A histidine, the only one at this binding site, sits on a strand of a Paenibacillus lipoprotein, with an arginine, an aspartate and several leucines for company. That lipoprotein is the target, and the binder is a nanobody. All structures and effects on binding here are a model's predictions, and none has been measured.

Target: MKKYGLMLGMLLILILSACSQKEELPPYADSLTGSSEVLIRQEEASRTITDEQELSAMIAILNQGKSIEVPEEAQGINPATAKEAVLMHFPKVDLVYIGDGHVLSGLDGTYYEVPQDIEDYLKVK

Starting nanobody: QVQLVESGGALVQPGGSLRLSCAASGFTLSNQYVRWYRQAPGKEREWVAGMYLGKGSTSYEDSVKGRFTISRDDARNTVYLQMNSLKPEDTAVYYCNVSDYAFYWGQGTQVTVSS

Co-folded model of the target and the binder:
Amino acid sequence: MKKYGLMLGMLLILILSACSQKEELPPYADSLTGSSEVLIRQEEASRTITDEQELSAMIAILNQGKSIEVPEEAQGINPATAKEAVLMHFPKVDLVYIGDGHVLSGLDGTYYEVPQDIEDYLKVK
Amino acid sequence: QVQLVESGGALVQPGGSLRLSCAASGFTLSNQYVRWYRQAPGKEREWVAGMYLGKGSTSYEDSVKGRFTISRDDARNTVYLQMNSLKPEDTAVYYCNVSDYAFYWGQGTQVTVSS
Repeated sequence: MKKYGLMLGMLLILILSACSQKEELPPYADSLTGSSEVLIRQEEASRTITDEQELSAMIAILNQGKSIEVPEEAQGINPATAKEAVLMHFPKVDLVYIGDGHVLSGLDGTYYEVPQDIEDYLKVK
Repeated sequence: QVQLVESGGALVQPGGSLRLSCAASGFTLSNQYVRWYRQAPGKEREWVAGMYLGKGSTSYEDSVKGRFTISRDDARNTVYLQMNSLKPEDTAVYYCNVSDYAFYWGQGTQVTVSS
């Protein structure tokens, strides 16, 4: 086999792997599907989102989550009780925003990174 | 010490009723989102019902609507799942979960619906 044939074969394998690895949804995505509302809570303040377009946009951002190691700011504490945490109470699952695009999933206790655009939906006032 | 203890599971006949309890200690359930999940053998854990204790709002999975009711007793720091008209497909281990400790799971309580 010529050198170029081997390189092409490795390139095809990588391409096929990339195509077959199209954005896999995070494990919590099924729990977000069909949500008619989300209760956003920070400390004593809360807001309920029921607008279908707003919910769909919010869920689309959350569904881009990629698992990460425990963020430095979350180590040794319960981030769900932190003053800065924003809780997203979906009907089937809680997600906790801890800043910088970092989300803790109540489904499995795993941390995810999502686009920081999610912050556009997390104001309770 | 934070604990969530599920109880009330039993063997019942189809059409029967059970009330499950989720008792919390080490923290107050107020302003928590409390959810019931169930897991049948060989299946993934699935959501059943939820209640936001800040406002008392509730939600239910379609197959249990009208049969199951989630409620609370603040004095006992406890949430309940009243299960009526039980069917064999309701057989599972039932778990409760609270929002501030969402990654914490108790032992569950076994519900078996069989003749």

Numbering runs sequentially along each chain, without an antibody scheme. Every substitution is in the nanobody, and each mutant is built on and compared with the best design so far.

At the start, nanobody Arg35 forms a salt bridge with target Asp94 and hydrogen bonds to the backbone of target Phe90, Pro91 and Val93. Framework residues Tyr37 and Trp47 bond to the same stretch of backbone.

Q: What does p.Gly54Pro do in CDR2?

A: Predicted affinity rises, and the substitution is kept. Neither residue makes steady contact with the target, though nanobody Tyr101 now rests against target Asn78. Proline may help by stiffening the loop.

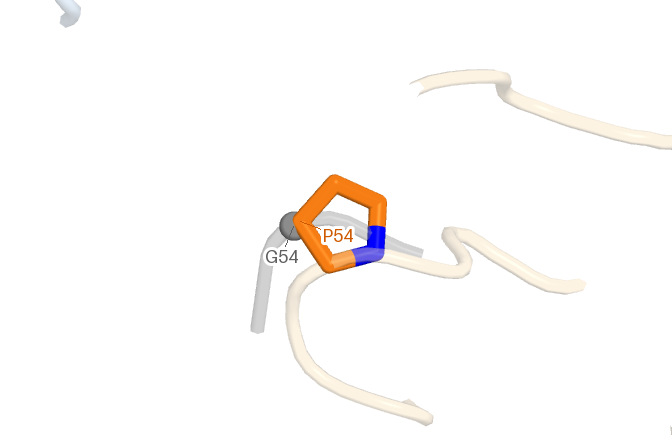
Close-up of p.Gly54Pro, with no target residue near enough to draw; close-ups show old side chains in gray, new ones in orange and target residues in blue. Here and below, any dashes link polar atoms that lie close in one sampled model; the text counts only contacts that most of the models share.

Q: How does p.Asp100Gln fare in CDR3?

A: It is predicted to be severely damaging. Asp100 forms a salt bridge with target Arg41, lies against Thr81 and bonds to Asn78 through its backbone. With glutamine, the model cannot place the nanobody confidently, suggesting that the negative charge matters in this design.

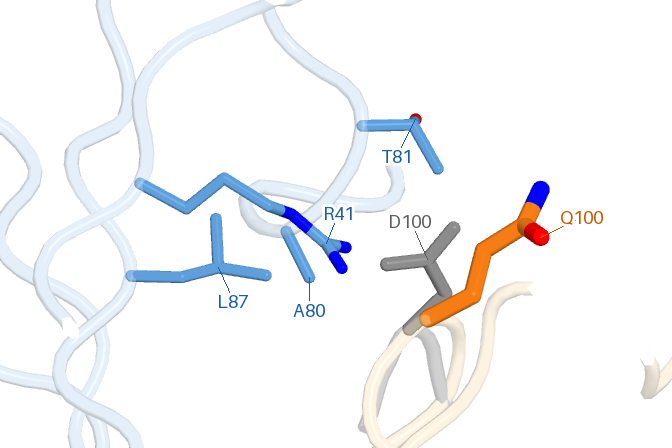
Position 100 in p.Asp100Gln, with target Arg41, Ala80, Thr81 and Leu87.

Q: What about p.Gln32Glu in CDR1?

A: It is predicted to be neutral and is not kept. Neither side chain engages the target steadily, so the new charge has no partner. Nanobody Tyr101 loses its contact with target Asn78.

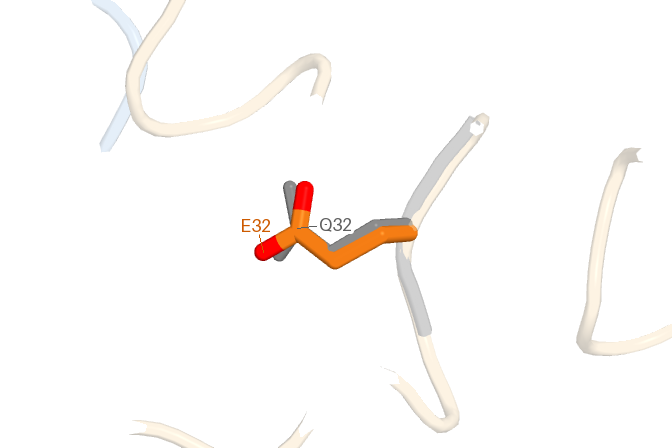
Position 32 in p.Gln32Glu, with no target residue near enough to draw.

Q: And its neighbor, p.Asn31Phe?

A: This mutant ranks higher and becomes the best design so far. Asparagine had no steady contact and the ring only grazes target Arg41, so the benefit may be indirect. Nanobody Tyr37 now meets target Leu107 and Ser99 hydrogen bonds to target Asp94, while CDR3 gives up contacts with target Asn78 and Thr81.

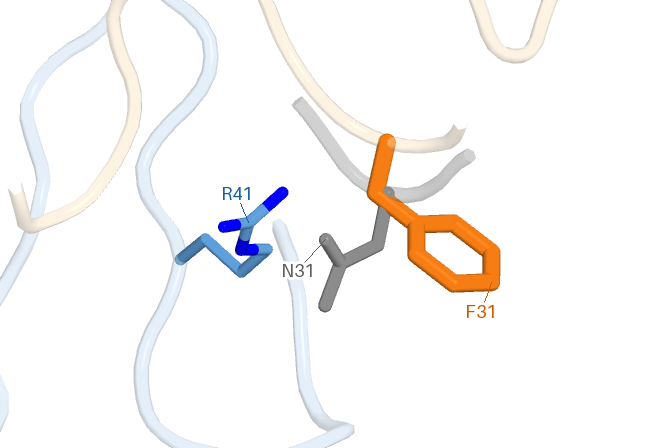
Position 31 in p.Asn31Phe, beside target Arg41.

Q: What comes of p.Gln32Glu+p.Ala102Pro+p.Phe103Gly?

A: The combination is predicted to be beneficial, and all three are carried forward. This time Glu32 forms a salt bridge with target Arg41 and a hydrogen bond to His89, packing against both. In CDR3, Pro102 nestles against target Ala80 and Leu104, where alanine only brushed Ala80.

Phe103 had covered target Val96 and Leu104 through Gly106; glycine instead makes a backbone-to-backbone hydrogen bond with Gly106. Nanobody Trp105 also bonds to the backbone of target Leu107, though Ser99 loses its bond to target Asp94. Shedding the ring may let the backbones approach, but no single substitution can take the credit.

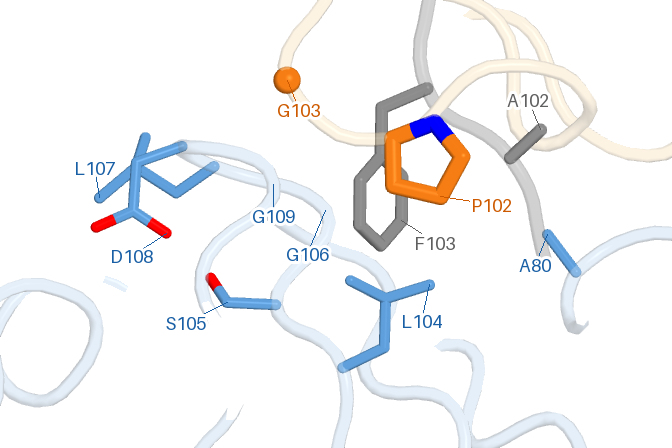
p.Phe103Gly and p.Ala102Pro, with the old binder laid onto the new pose, beside target Ala80 and Leu104 through Gly109.

Q: What happens with p.Tyr52Asn in CDR2?

A: Predicted affinity falls sharply. Tyrosine rests on target Leu39. Asparagine still touches it and adds hydrogen bonds to target Glu37 and Thr48, but the pose shifts. Nanobody Glu32 loses its bonds to target Arg41 and His89, and Asp100 pairs with Arg41 instead. The new polar contacts seem a poor exchange for a ring against leucine.

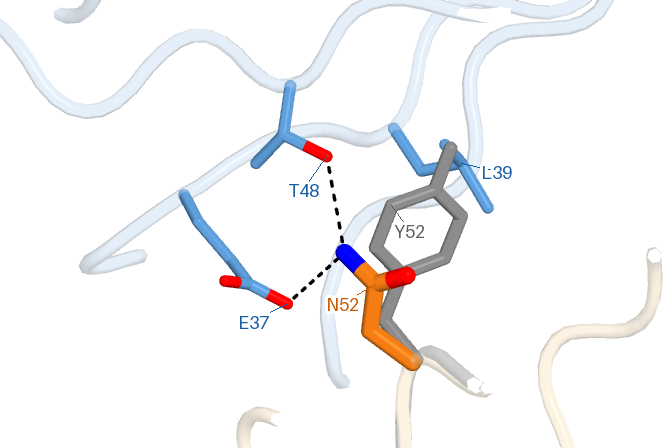
p.Tyr52Asn, with the old binder laid onto the new pose, beside target Glu37, Leu39 and Thr48.

Q: How does p.Gly103Ile compare?

A: It ranks lower. Isoleucine packs against target Ala80 and Leu104, a reasonable hydrophobic match, but the backbone bond to Gly106 disappears, along with nanobody Glu32's bonds. A side chain here may hold the backbones apart.

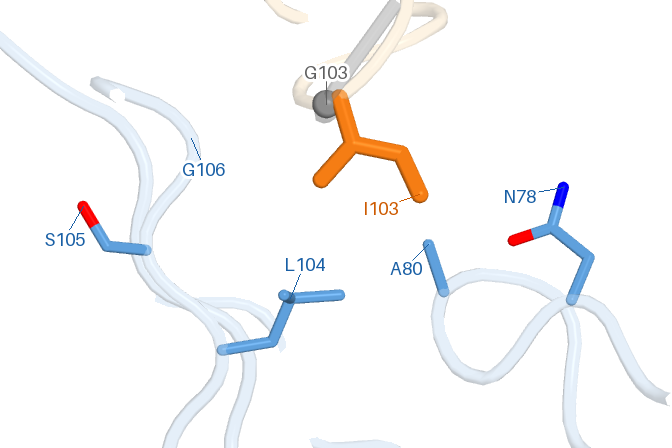
p.Gly103Ile, with the old binder laid onto the new pose, beside target Asn78, Ala80 and Leu104 through Gly106.

Q: What is the effect of p.Ser99Ile in CDR3?

A: Predicted affinity is lower. Serine only skims target Ala80, His89 and Asp94, whereas isoleucine presses on Ala80, Asp94 and Val96. Nanobody Glu32 again loses its bonds. Greasy bulk beside a charged aspartate may be a poor fit.

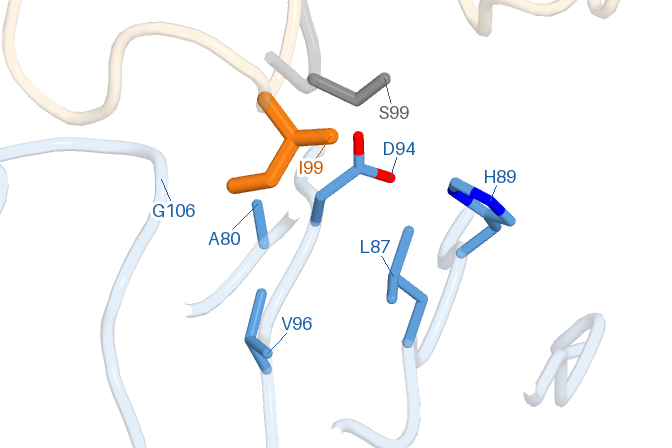
p.Ser99Ile, with target Ala80, Leu87, His89, Asp94, Val96 and Gly106.

Q: What about p.Tyr52Asn+p.Thr58Pro+p.Tyr101Phe?

A: The set is predicted to be highly deleterious. Asn52 keeps only a glancing contact with target Leu39, which nanobody Tyr33 now reaches. Position 58 in CDR2 has no steady contact either way, and Phe101 in CDR3 loses tyrosine's faint touch on target Asn78. Since p.Tyr52Asn ranked far lower alone, it could account for the result.

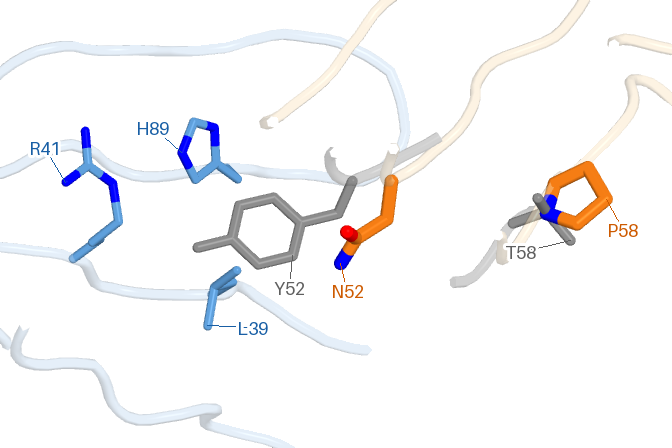
p.Tyr52Asn and p.Thr58Pro, with target Leu39, Arg41 and His89.

Q: What does p.Tyr33His do in CDR1?

A: It ranks far lower. Both rings pack on target His89, but with histidine, neighboring Glu32 loses its bonds to target Arg41 and His89. Tyrosine's particular shape may help hold this arrangement together.

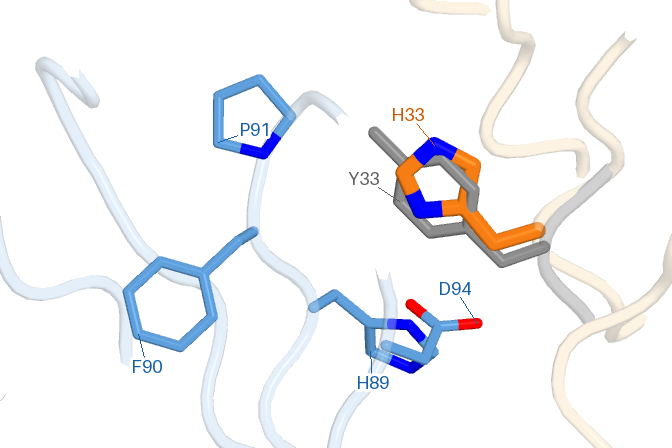
p.Tyr33His, with target His89, Phe90, Pro91 and Asp94.

Q: How does p.Glu32Tyr+p.Tyr33Leu+p.Gly103Gln fare?

A: Predicted affinity falls steeply. Both CDR1 positions leave the target, abandoning its Arg41 and His89, and the pose shifts, taking nanobody Tyr52 off target Leu39. Gln103 trades the bond to target Gly106 for bonds to Tyr111 and the Ile77 backbone. These apparently fail to compensate, though the blame cannot be divided.

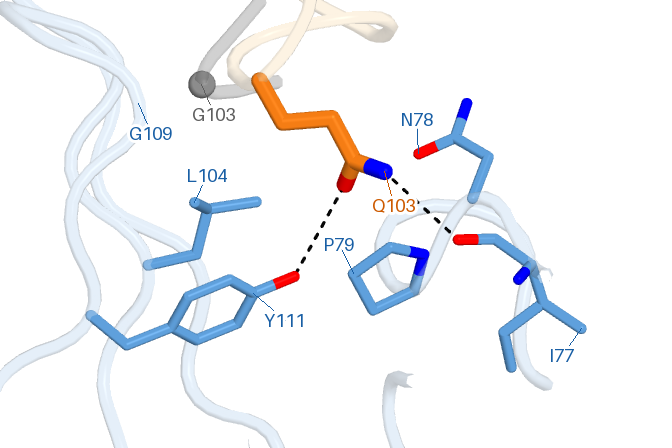
p.Gly103Gln, with the old binder laid onto the new pose, beside target Ile77, Asn78, Pro79, Leu104, Gly109 and Tyr111.

Q: And p.Glu32Asp+p.Tyr52Phe+p.Ser99Pro?

A: Together they are predicted to be very damaging. Yet Asp32 still bonds to target Arg41 and His89, Phe52 still rests on Leu39, and Pro99 packs on His89 and Asp94, which serine only skimmed. The contacts do not explain the drop.

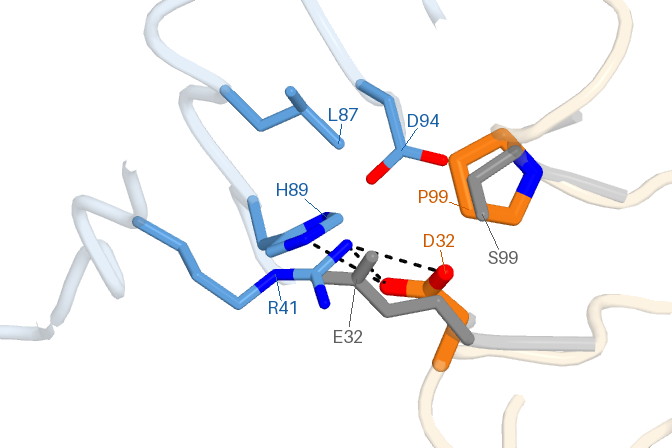
p.Glu32Asp and p.Ser99Pro, with target Arg41, Leu87, His89 and Asp94.

Q: What follows from p.Pro102Tyr?

A: Predicted affinity is much lower. Tyrosine keeps proline's contacts with target Ala80 and Leu104, reaches Val96 and Gly106, and hydrogen bonds to Asp94. Nanobody Glu32, however, loses its bonds. Extra bulk or lost rigidity may disturb the wider fit.

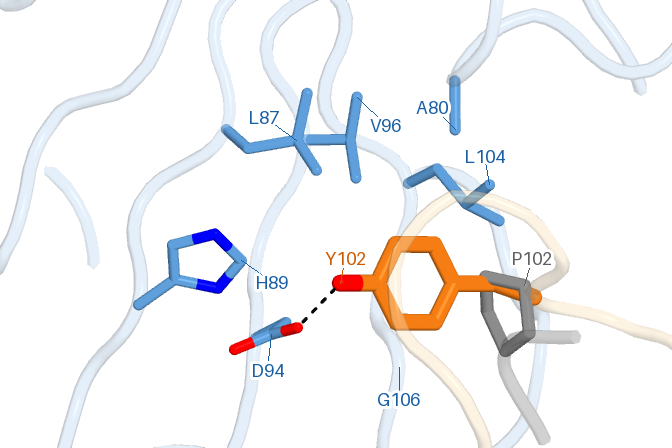
p.Pro102Tyr, with target Ala80, Leu87, His89, Asp94, Val96, Leu104 and Gly106.

Q: What about p.Gly103Asp?

A: It is predicted to be strongly deleterious. The backbone bond to target Gly106 goes, as does nanobody Trp105's bond to target Leu107. Aspartate lies against target Leu104, so it probably adds an unpaired charge to the crowding suspected with isoleucine.

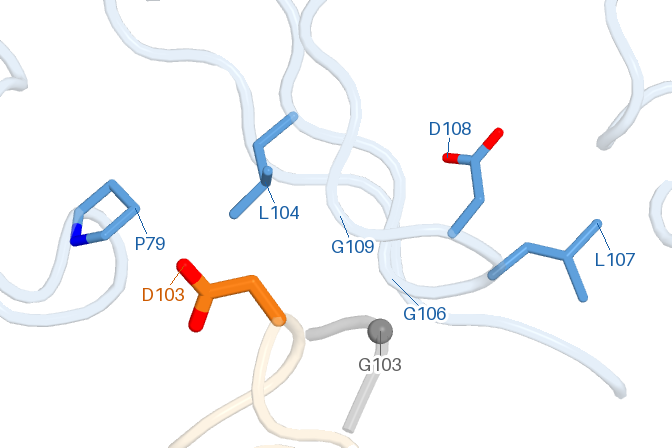
p.Gly103Asp, with target Pro79, Leu104 and Gly106 through Gly109.

Q: How does p.Arg35Lys compare in CDR1?

A: This mutant ranks far lower. Lysine keeps the salt bridge to target Asp94 and the bond to the Phe90 backbone, but loses those to Pro91 and Val93. Nanobody Glu32 also lets go of target His89. Arginine's broad guanidinium group can reach several backbone oxygens at once, which lysine's amine seems unable to match.

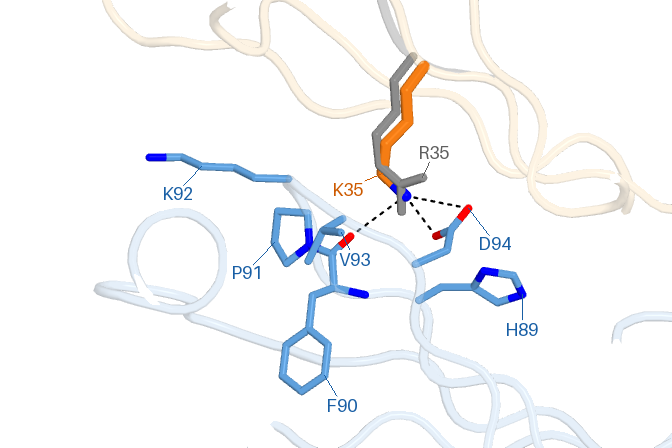
p.Arg35Lys, with target His89 through Asp94.

Q: What does p.Lys55Tyr do in CDR2?

A: Predicted affinity falls. Neither residue touches the target steadily, so the contacts offer no explanation.

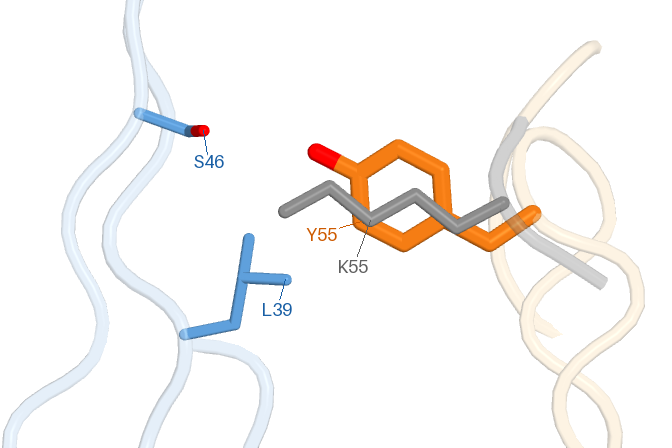
p.Lys55Tyr, with target Leu39 and Ser46.

Q: How about p.Tyr33Trp?

A: It is predicted to be severely damaging, although tryptophan still packs on target His89 and nanobody Ser99 gains a bond to target Asp94. The contacts leave the cause unclear, but a larger and a smaller ring have both ranked far below tyrosine.

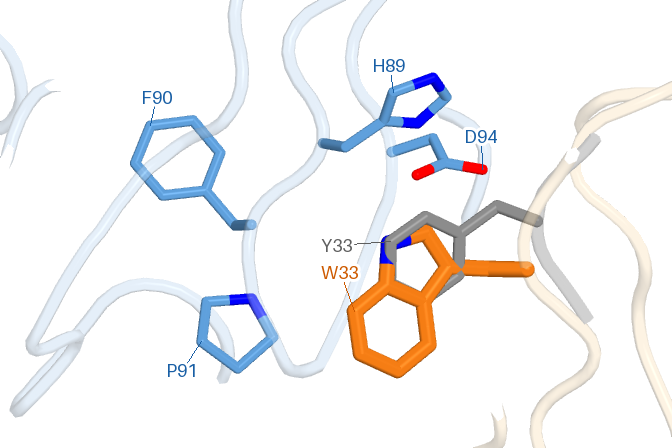
p.Tyr33Trp, with target His89, Phe90, Pro91 and Asp94.

Q: What comes of p.Glu32Asp+p.Ser99Asn+p.Gly103Leu?

A: It ranks much lower, and the model finds no convincing docked arrangement, so there are no new contacts to read. Leu103 may obstruct the backbone bond to target Gly106, but the other substitutions could contribute too.

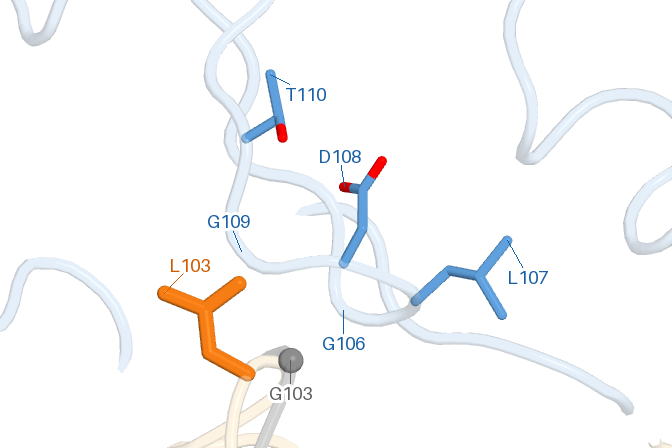
p.Gly103Leu, with the mutant laid onto the earlier design's pose, beside target Gly106 through Thr110.

The best design overall is p.Asn31Phe+p.Gln32Glu+p.Gly54Pro+p.Ala102Pro+p.Phe103Gly. It ranks far above the starting nanobody, and its interface is predicted with confidence.

Final nanobody: QVQLVESGGALVQPGGSLRLSCAASGFTLSFEYVRWYRQAPGKEREWVAGMYLPKGSTSYEDSVKGRFTISRDDARNTVYLQMNSLKPEDTAVYYCNVSDYPGYWGQGTQVTVSS

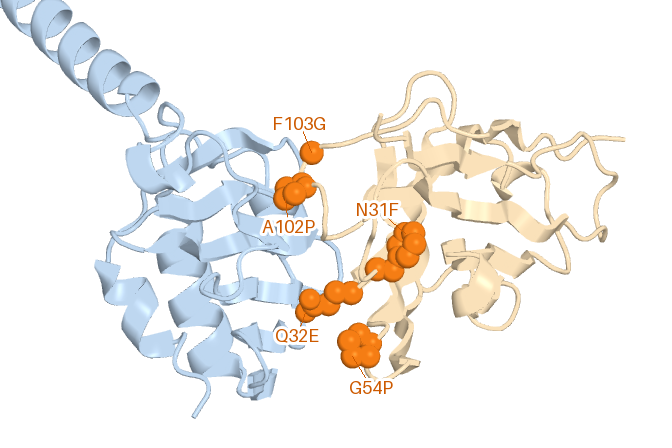
The final complex, with the target in pale blue, the binder in pale orange and side chains that differ from the start as orange spheres.

So what does this target want? The predictions favor arginine at nanobody position 35, pairing with target Asp94 and the nearby backbone, supported by framework Tyr37 and Trp47. They favor tyrosines at 33 and 52, against target His89 and Leu39. Glu32 links target Arg41 and His89 in the final setting, though it was neutral when introduced alone.

In CDR3, they favor a small serine at 99, aspartate at 100, proline at 102 against target Ala80 and Leu104, and glycine at 103, whose backbone meets target Gly106 while framework Trp105 holds target Leu107. Phe31 and Pro54 appear to help with little or no direct contact.

The predictions argue against added bulk at 99, 102 and 103, and against seemingly conservative swaps at 33 and 35. They also warn against chasing local contacts: several mutants gain them, lose Glu32's bonds elsewhere, and rank lower.